A nanobody against Buchnera glutaredoxin 4

The surface this nanobody covered on glutaredoxin 4, from Buchnera aphidicola subsp. Schizaphis graminum, ran from a tryptophan-bearing loop across a strand edge to helices that mix hydrophobic and charged side chains. All structures and binding effects described here came from prediction rather than measurement.

Target sequence: MNVIEKIERQIKDNIILIYMKGTPQSPSCGFSAQAVQALSICGEKFAYVDILENLDIRKELPRYANWPTFPQLWIKGELIGGCSIILEMLENGELKKIISNAVLNSK

Starting nanobody, numbered sequentially along the chain: QVQLVESGGGLVQPGGSLRLSCAASGSGVFDHYAGWYRQAPGEQRESVASMYGRGITVYADSVKGRFTISRDNAKNTVALQMNSLKPEDTAVYYCHAVGVRDGLILYYWGQGTQVTVSS

Predicted structure:
């Protein structure tokens, strides 16, 4: 399975997916740490991919998504944004709304 | 330089409707995020309606069911249809967008357009 097919499967199969450096339990950079902390506050389960353990994805996802940085939050197959957008969404209340709506509509 | 230009603001009676439009002077401006914020005097700027990616929408509770965000990629515009307007909707409305150009994430704001809902 080539890397593009792997990415497309991951975003299709996981309603809430974050590509990050490290893991939610042990983030490897401050941007990933802040993003995953914001997601954890929202109270819903989410998937992750550690791009330091997946160098093919680290290389290809920025071009695939037309988004140059990590972390990347994907919801229902759509790129939502990186750390700065996630934190703005937490502050304005939209992060919990978009996550809750995505989970409710998937059942 | 890419610019966002809002139009469609004005004075309207309670219960009336307005349609705000935001035109971008360059391509790709609305590709990742397009949205509307508002700020009333003495208040913090608040998000009103947001569109992420190709069409995931989020609305403030105070406007849900009354306001609709839409995007026209061919015209390079984003719009906010505002129905059943209330005095509490009086504010300056700002267009906001996030795009990527030359590998950089760019954040855009319009100059704002006044909406006044008054008897």
């Amino acid at each position: 399975m080539n890397v593009i097919e792997k990415i497309e499967r991951q975003i299709k199969d996981n309603i809430i997916l974050i590509y990050m450096k490290g893991t939610p339990q042990s983030p490897s950079c401050g941007f990933s740490a802040q993003a995953v902390q914001a997601l954890s506050i929202c109270g819903e389960k989410f998937a992750y991919v550690d791009i330091l353990e997946n160098l093919d994805i680290r290389k290809e996802l920025p071009r695939y998504a037309n988004w140059p940085t990590f972390p990347q939050l994907w919801i229902k197959g759509e790129l939502i944004g990186g750390c700065s957008i996630i934190l703005e969404m937490l502050e304005n209340g939209e992060l919990k709304k978009i996550i809750s709506n995505a989970v409710l509509n998937s059942k | 330089q890419v610019q966002l230009v809002e139009s469609g603001g004005g004075l309207v009676q309670p219960g009336g409707s307005l349609r705000l439009s935001c035109a971008a002077s360059g391509s790709g401006v609305f590709d990742h995020y397009a949205g509307w914020y508002r700020q009333a005097p003495g208040e913090q700027r608040e998000s009103v309606a947001s569109m992420y990616g190709r069409g995931i929408t989020v609305y403030a509770d105070s406007v849900k069911g009354r306001f609709t965000i839409s995007r026209d990629n061919a015209k390079n515009t984003v719009a906010l249809q505002m129905n059943s307007l209330k005095p509490e909707d009086t504010a300056v409305y700002y267009c906001h967008a996030v795009g990527v150009r030359d590998g950089l994430i760019l954040y855009y704001w319009g100059q704002g357009t006044q909406v006044t809902v008054s008897s």

Each step made one or more swaps in the current lead, the best nanobody up to that point.

Step 1 was S50K+V58N+I105M. In CDR2, S50 had hydrogen-bonded to target E94 and V58 had packed against target E94, K97 and I98, while I105 in CDR3 had rested on target W67 and P68. The variant's predicted affinity sank far below the current lead's. K50 formed salt bridges with target E88 and E94, but N58 lost target K97, and binder S47 lost its bond to E94. M105 added target T69. The new charge pairs may not have repaid the disturbance around E94.

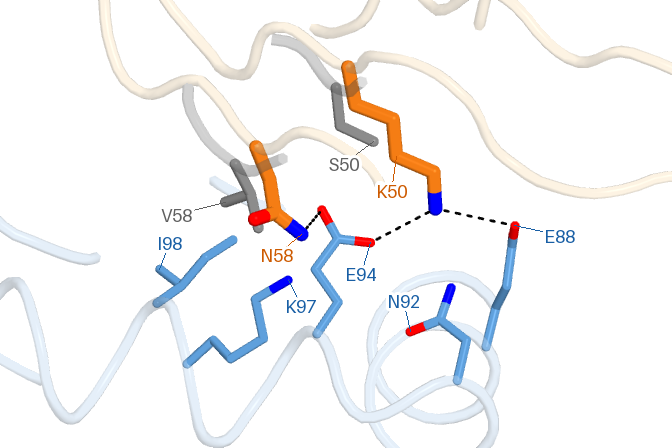
V58N and S50K near target E88, E94 and K97, with old side chains gray, new ones orange and target residues blue. The close-ups each come from a single predicted structure, whose polar contacts are dashed; the description keeps to bonds found in a majority of the models.

Step 2, Y52I, replaced a CDR2 tyrosine that had packed against target I80, M89 and I98 and hydrogen-bonded to E94. Next to the current lead, the variant was predicted to bind worse. I52 kept target I80 and M89 but lost I98 and E94, and binder H32 shifted from target N66 toward L79 and I80. Leaving the polar partner unserved probably contributed.

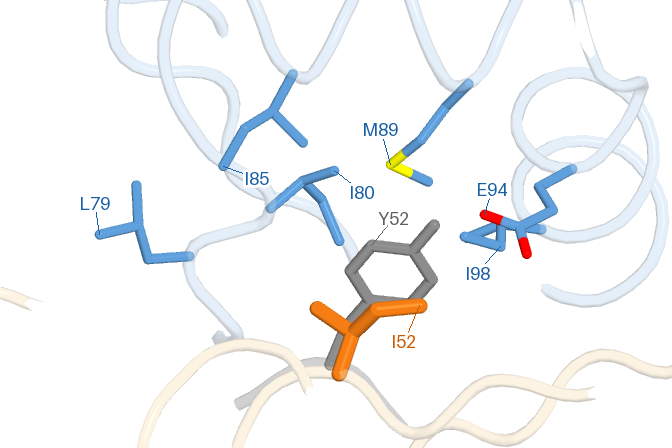
Y52I among target I80, M89, E94 and I98.

Step 3 made V98M+R101E+I105L in CDR3. V98 had touched target W67 and I85, I105 had touched target W67 and P68, and R101 had no steady partner. Affinity was estimated to be much lower than the current lead's. M98 lost target W67, L105 lost target P68, and E101 found no partner, suggesting a poorer fit over the tryptophan loop.

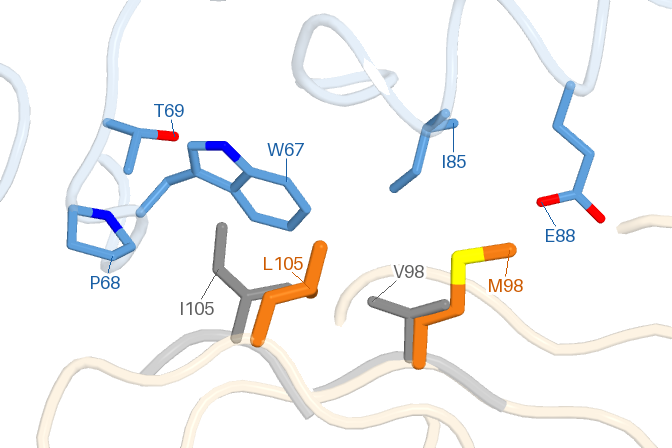
I105L and V98M beside target W67, P68 and I85.

Step 4 was S50K+Y52H+V100L. S50 and Y52 had shared target E94, Y52 had also filled the target's hydrophobic patch, and V100 in CDR3 had covered target N66, W67 and P68. The modelled grip was far looser than before. K50 again paired with target E88 and E94, and H52 bonded to the target I80 backbone but lost I98 and E94. L100 lost target W67, while binder V58 and Y59 let go of target K97. The losses were too widespread to pin on one swap.

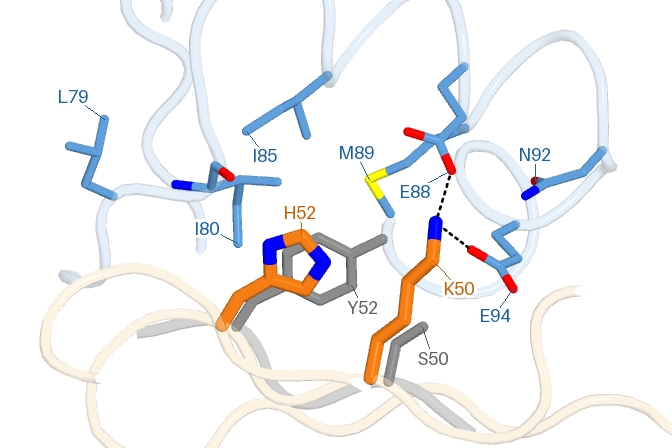
Y52H and S50K near target I80, E88 and E94.

Step 5 tried V58T alone, where valine had lain against target E94, K97 and I98. The prediction judged it strongly detrimental. Of those three, T58 kept only I98. Threonine has nearly valine's shape but trades a methyl for a hydroxyl, so this site probably needed nonpolar surface against the carbon stems of the two charged side chains.

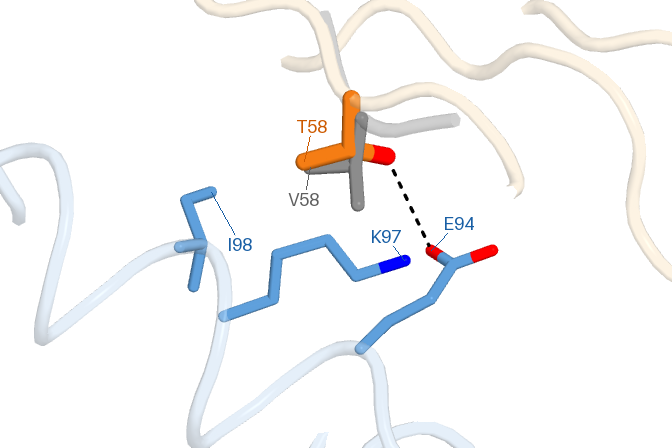
V58T beside target E94, K97 and I98.

Step 6, Y52N+V100N, changed the residues covering the target's I80 patch and W67 loop, respectively. Predicted affinity fell far below the current lead's. The variant had no reliable binding pose, so its contacts could not be read. Putting small polar amides over two largely hydrophobic sites plausibly removed too much packing.

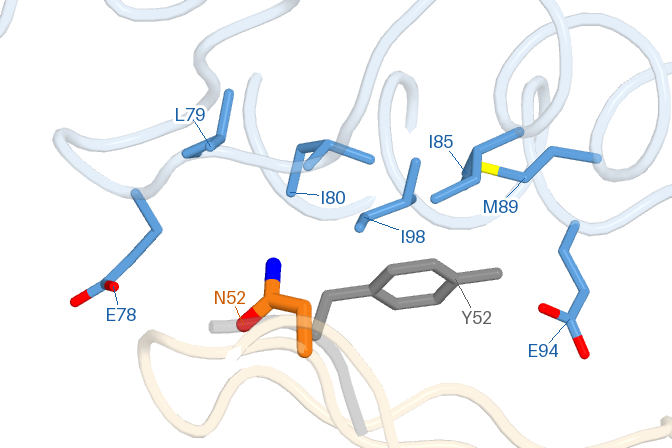
Y52N, laid onto the earlier design's pose, near target I80, M89, E94 and I98.

Step 7 was A34V+G55S, in CDR1 and CDR2, where neither old residue had touched the target steadily. The variant was predicted to bind better, and it became the current lead. S55 hydrogen-bonded to target E78 through both backbone and side chain, although binder R54 gave up its salt bridge there. Binder H96 gained a bond to target E88, and I105 reached target T69. Serine may have secured the strand edge, but V34, still without a partner, could have helped indirectly.

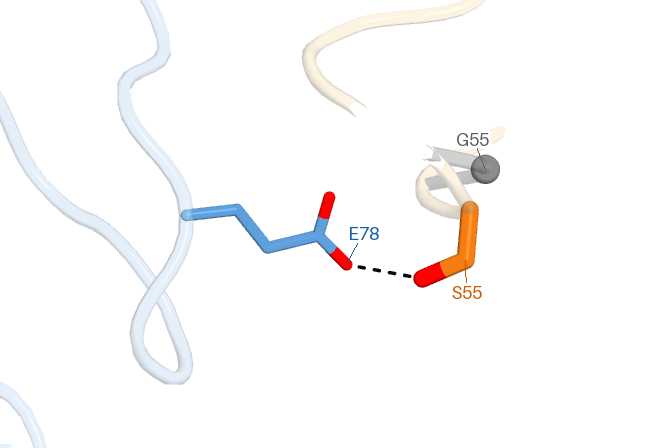
G55S beside target E78.

Step 8, Y107F, removed the hydroxyl from a CDR3 residue that had only grazed target S84 and I85. Affinity was estimated to be close to the current lead's, and the swap was not kept. F107 packed against target S84, while framework Y37 lost a bond to target E88. The hydroxyl apparently mattered little.

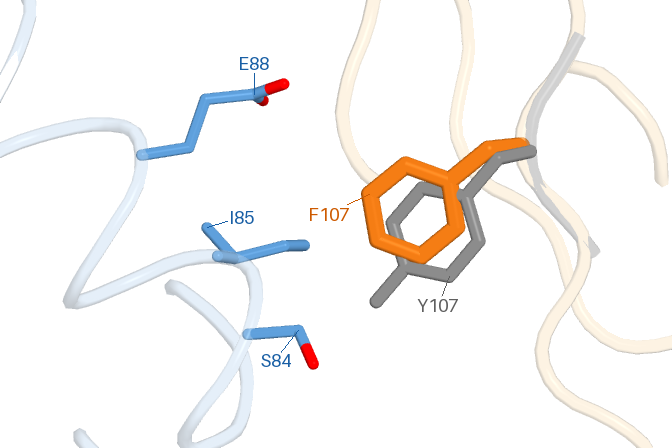
Y107F near target S84, I85 and E88.

Step 9, Y52T, returned to the tyrosine spanning target I80, M89, E94 and I98. The modelled grip was about as tight as before, and the current lead stayed. T52 packed against target I80 and bonded to its backbone, while binder Y33 took up target I85, M89 and E94. That substitute tyrosine, which had gained no such contacts with Y52I, may explain why a small residue was tolerated.

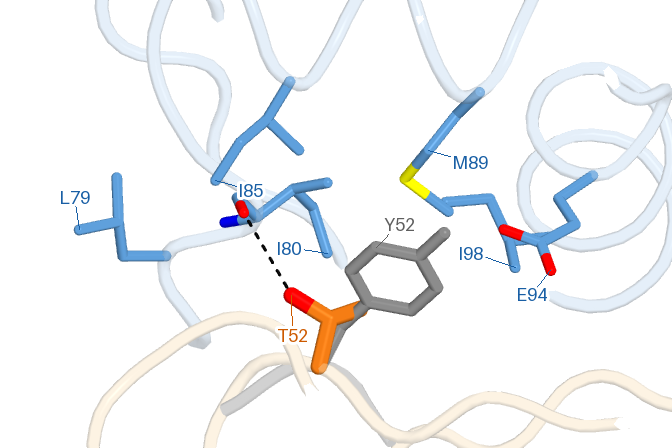
Y52T among target I80, I85, M89 and E94.

Step 10 was S50L+Y52H+V98L. S50 and Y52 had both bonded to target E94, and V98 had packed against target W67 and I85. The computed effect was strongly detrimental. L98 kept both partners, but L50 hardly reached target E94 and H52 held only target I80 and M89. Framework Y37 and S47 also lost contacts at target E88 and N92. Stripping polar partners from the helical face was a likely cost.

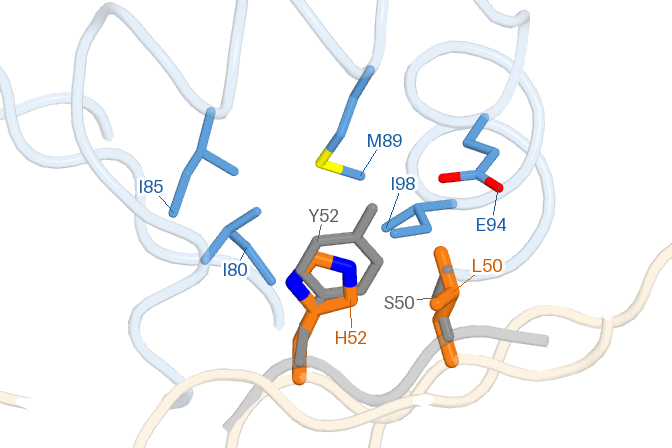
Y52H and S50L near target I80, M89 and E94.

Step 11, H32Y, enlarged a CDR1 residue that had packed against target W67 and bonded to the N66 backbone. Predicted affinity dropped below the current lead's. Y32 kept those contacts and added target L79 and a bond to the A65 backbone. The contacts did not explain the decline.

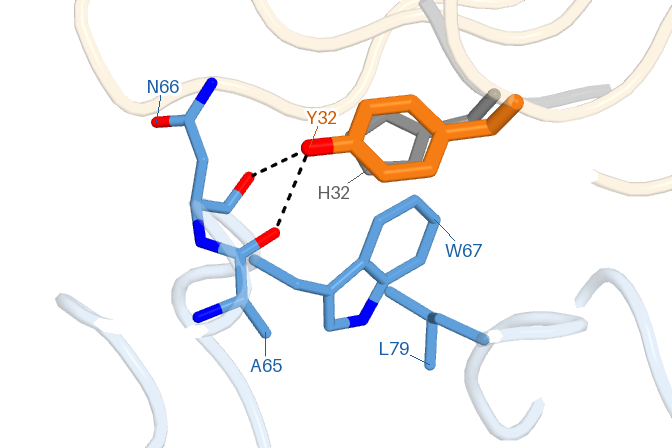
H32Y beside target A65, N66, W67 and L79.

Step 12, V98A, trimmed the valine lying against target W67 and I85. The variant was predicted to bind better and became the current lead. A98 only brushed target I85, but binder Y107 now packed against it. Less bulk may have let CDR3 settle, which would fit the poor showing of the variants carrying methionine or leucine here.

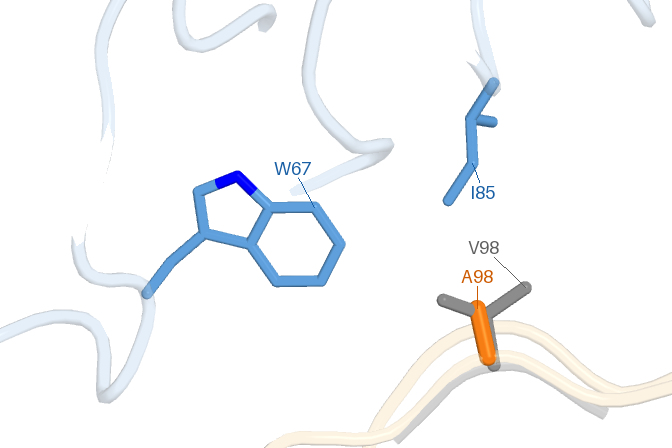
V98A near target W67 and I85.

Step 13 tried H32W on the histidine that met target W67 and the N66 backbone. Affinity was estimated to be far lower than the current lead's. W32 kept the backbone bond and spread over target A65, N66, W67 and L79. Despite the wider contact, the larger ring may have kept the rest of the nanobody from seating well.

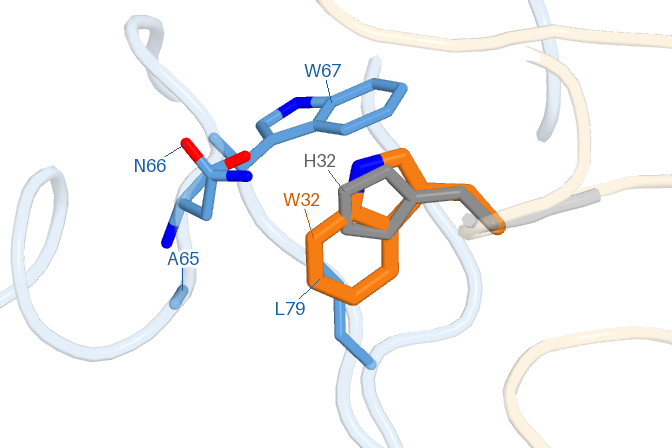
H32W beside target A65, N66, W67 and L79.

Step 14 repeated H32Y, now with A98 present and the histidine still meeting target N66 and W67. The modelled grip was far looser than before. Y32 again reached target L79 and the A65 backbone. Both larger rings had now added contacts yet fared worse, pointing to a size limit that the contacts themselves did not reveal.

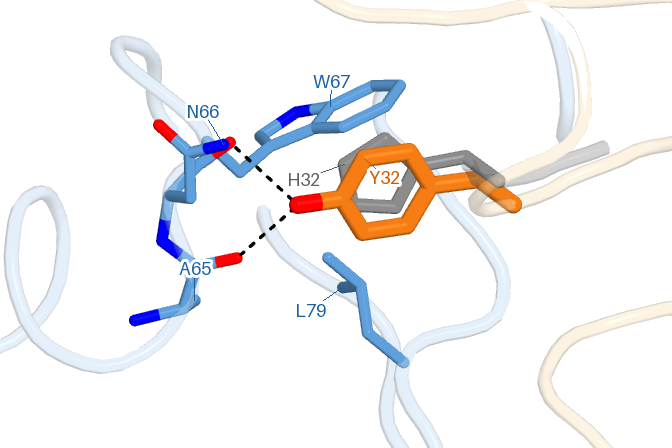
H32Y in the A98 background, near target A65, N66, W67 and L79.

Step 15 was G53P+Y107F. G53 in CDR2 had skimmed target E78 and L79, and Y107 had packed against target S84 and I85. The prediction found the pair strongly detrimental. Both new residues kept those contacts, but binder Y52 lost its bond to target E94. Since Y107F had been neutral in an earlier background, proline was the likelier cause, perhaps by restricting a turn that needed glycine's flexibility.

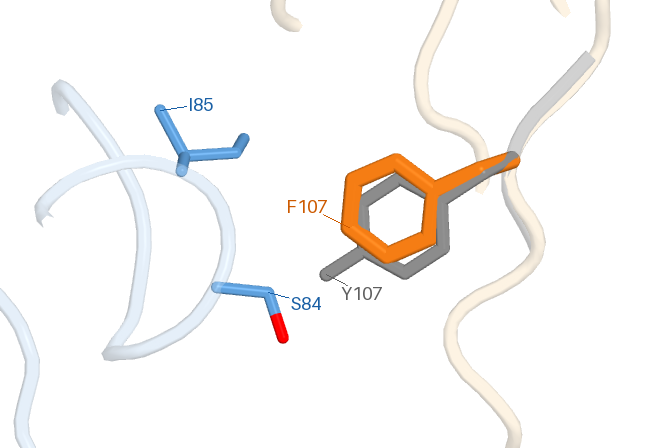
Y107F beside target S84 and I85.

Step 16 was Y52F+R54G+I105F. Y52 had linked the target's hydrophobic patch to E94, R54 had made a backbone bond to target E78, and I105 had covered target W67, P68 and T69. Predicted affinity sank far below the current lead's, and no dependable pose emerged. A missing hydroxyl, a floppier CDR2 and a bulkier CDR3 could each have contributed.

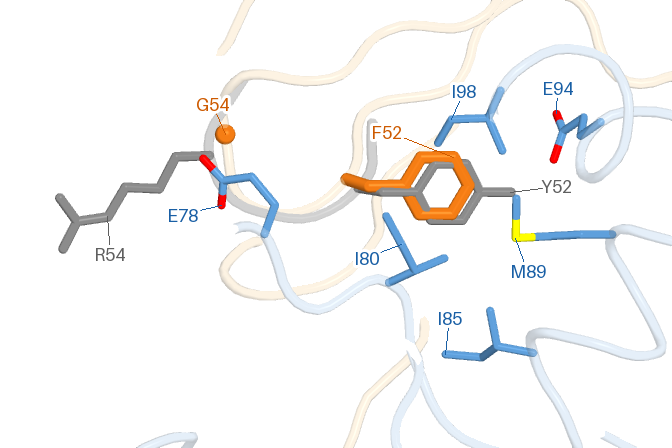
Y52F and R54G near target E78, I80, M89 and E94.

Step 17 was I56L+L104K+L106N. I56 in CDR2 had packed against target I75, E78 and I98, while the two CDR3 leucines had no steady partners. The variant was predicted to bind better and became the current lead. L56 touched the same three residues, and K104 and N106 stayed clear of the target. The contacts did not explain the gain, though a subtler leucine fit or a more polar CDR3 may have helped.

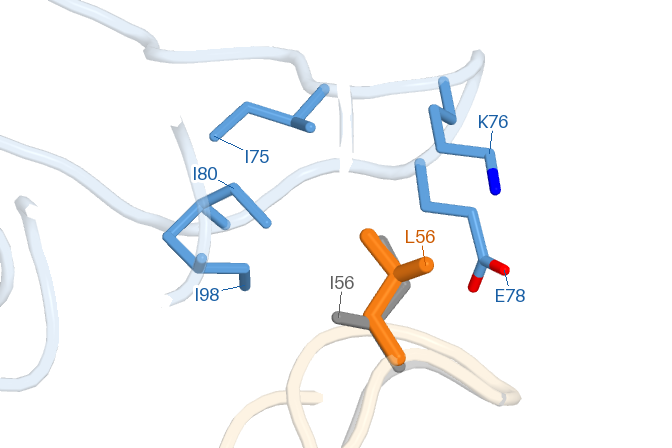
I56L among target I75, E78 and I98.

That design was the best overall, carrying A34V+G55S+I56L+V98A+L104K+L106N. It had a confidently modelled interface and was predicted to bind far better than the starting nanobody.

Final sequence: QVQLVESGGGLVQPGGSLRLSCAASGSGVFDHYVGWYRQAPGEQRESVASMYGRSLTVYADSVKGRFTISRDNAKNTVALQMNSLKPEDTAVYYCHAAGVRDGKINYYWGQGTQVTVSS

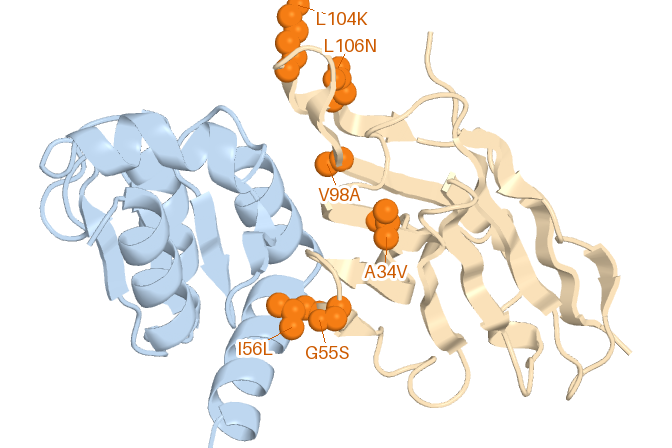
The final complex, with the target pale blue, the binder pale orange and side chains that differ from the start as orange spheres.

For this target, the predictions favored a CDR2 combining hydrophobic packing with short polar contacts. Binder Y52 covered target I80, M89 and I98, with nonpolar L56 and V58 alongside. Binder S47, S50 and Y52 bonded to target E94, S55 to target E78, and Y37 and H96 to target E88, while Y59 and D61 held target K97. At the target's W67 loop, the favored set was a compact H32 with aliphatic V100 and I105, and a small A98 went with an aromatic ring at binder position 107 packing against target S84 and I85.

The predictions argued against larger rings at binder position 32, a polar residue at 58, and replacing Y52 without another partner for target E94. Bulkier residues at binder positions 50 and 98 and proline at 53 also looked unfavorable, though they were tested only in combinations. Extra contacts or salt bridges alone did not signal better predicted binding.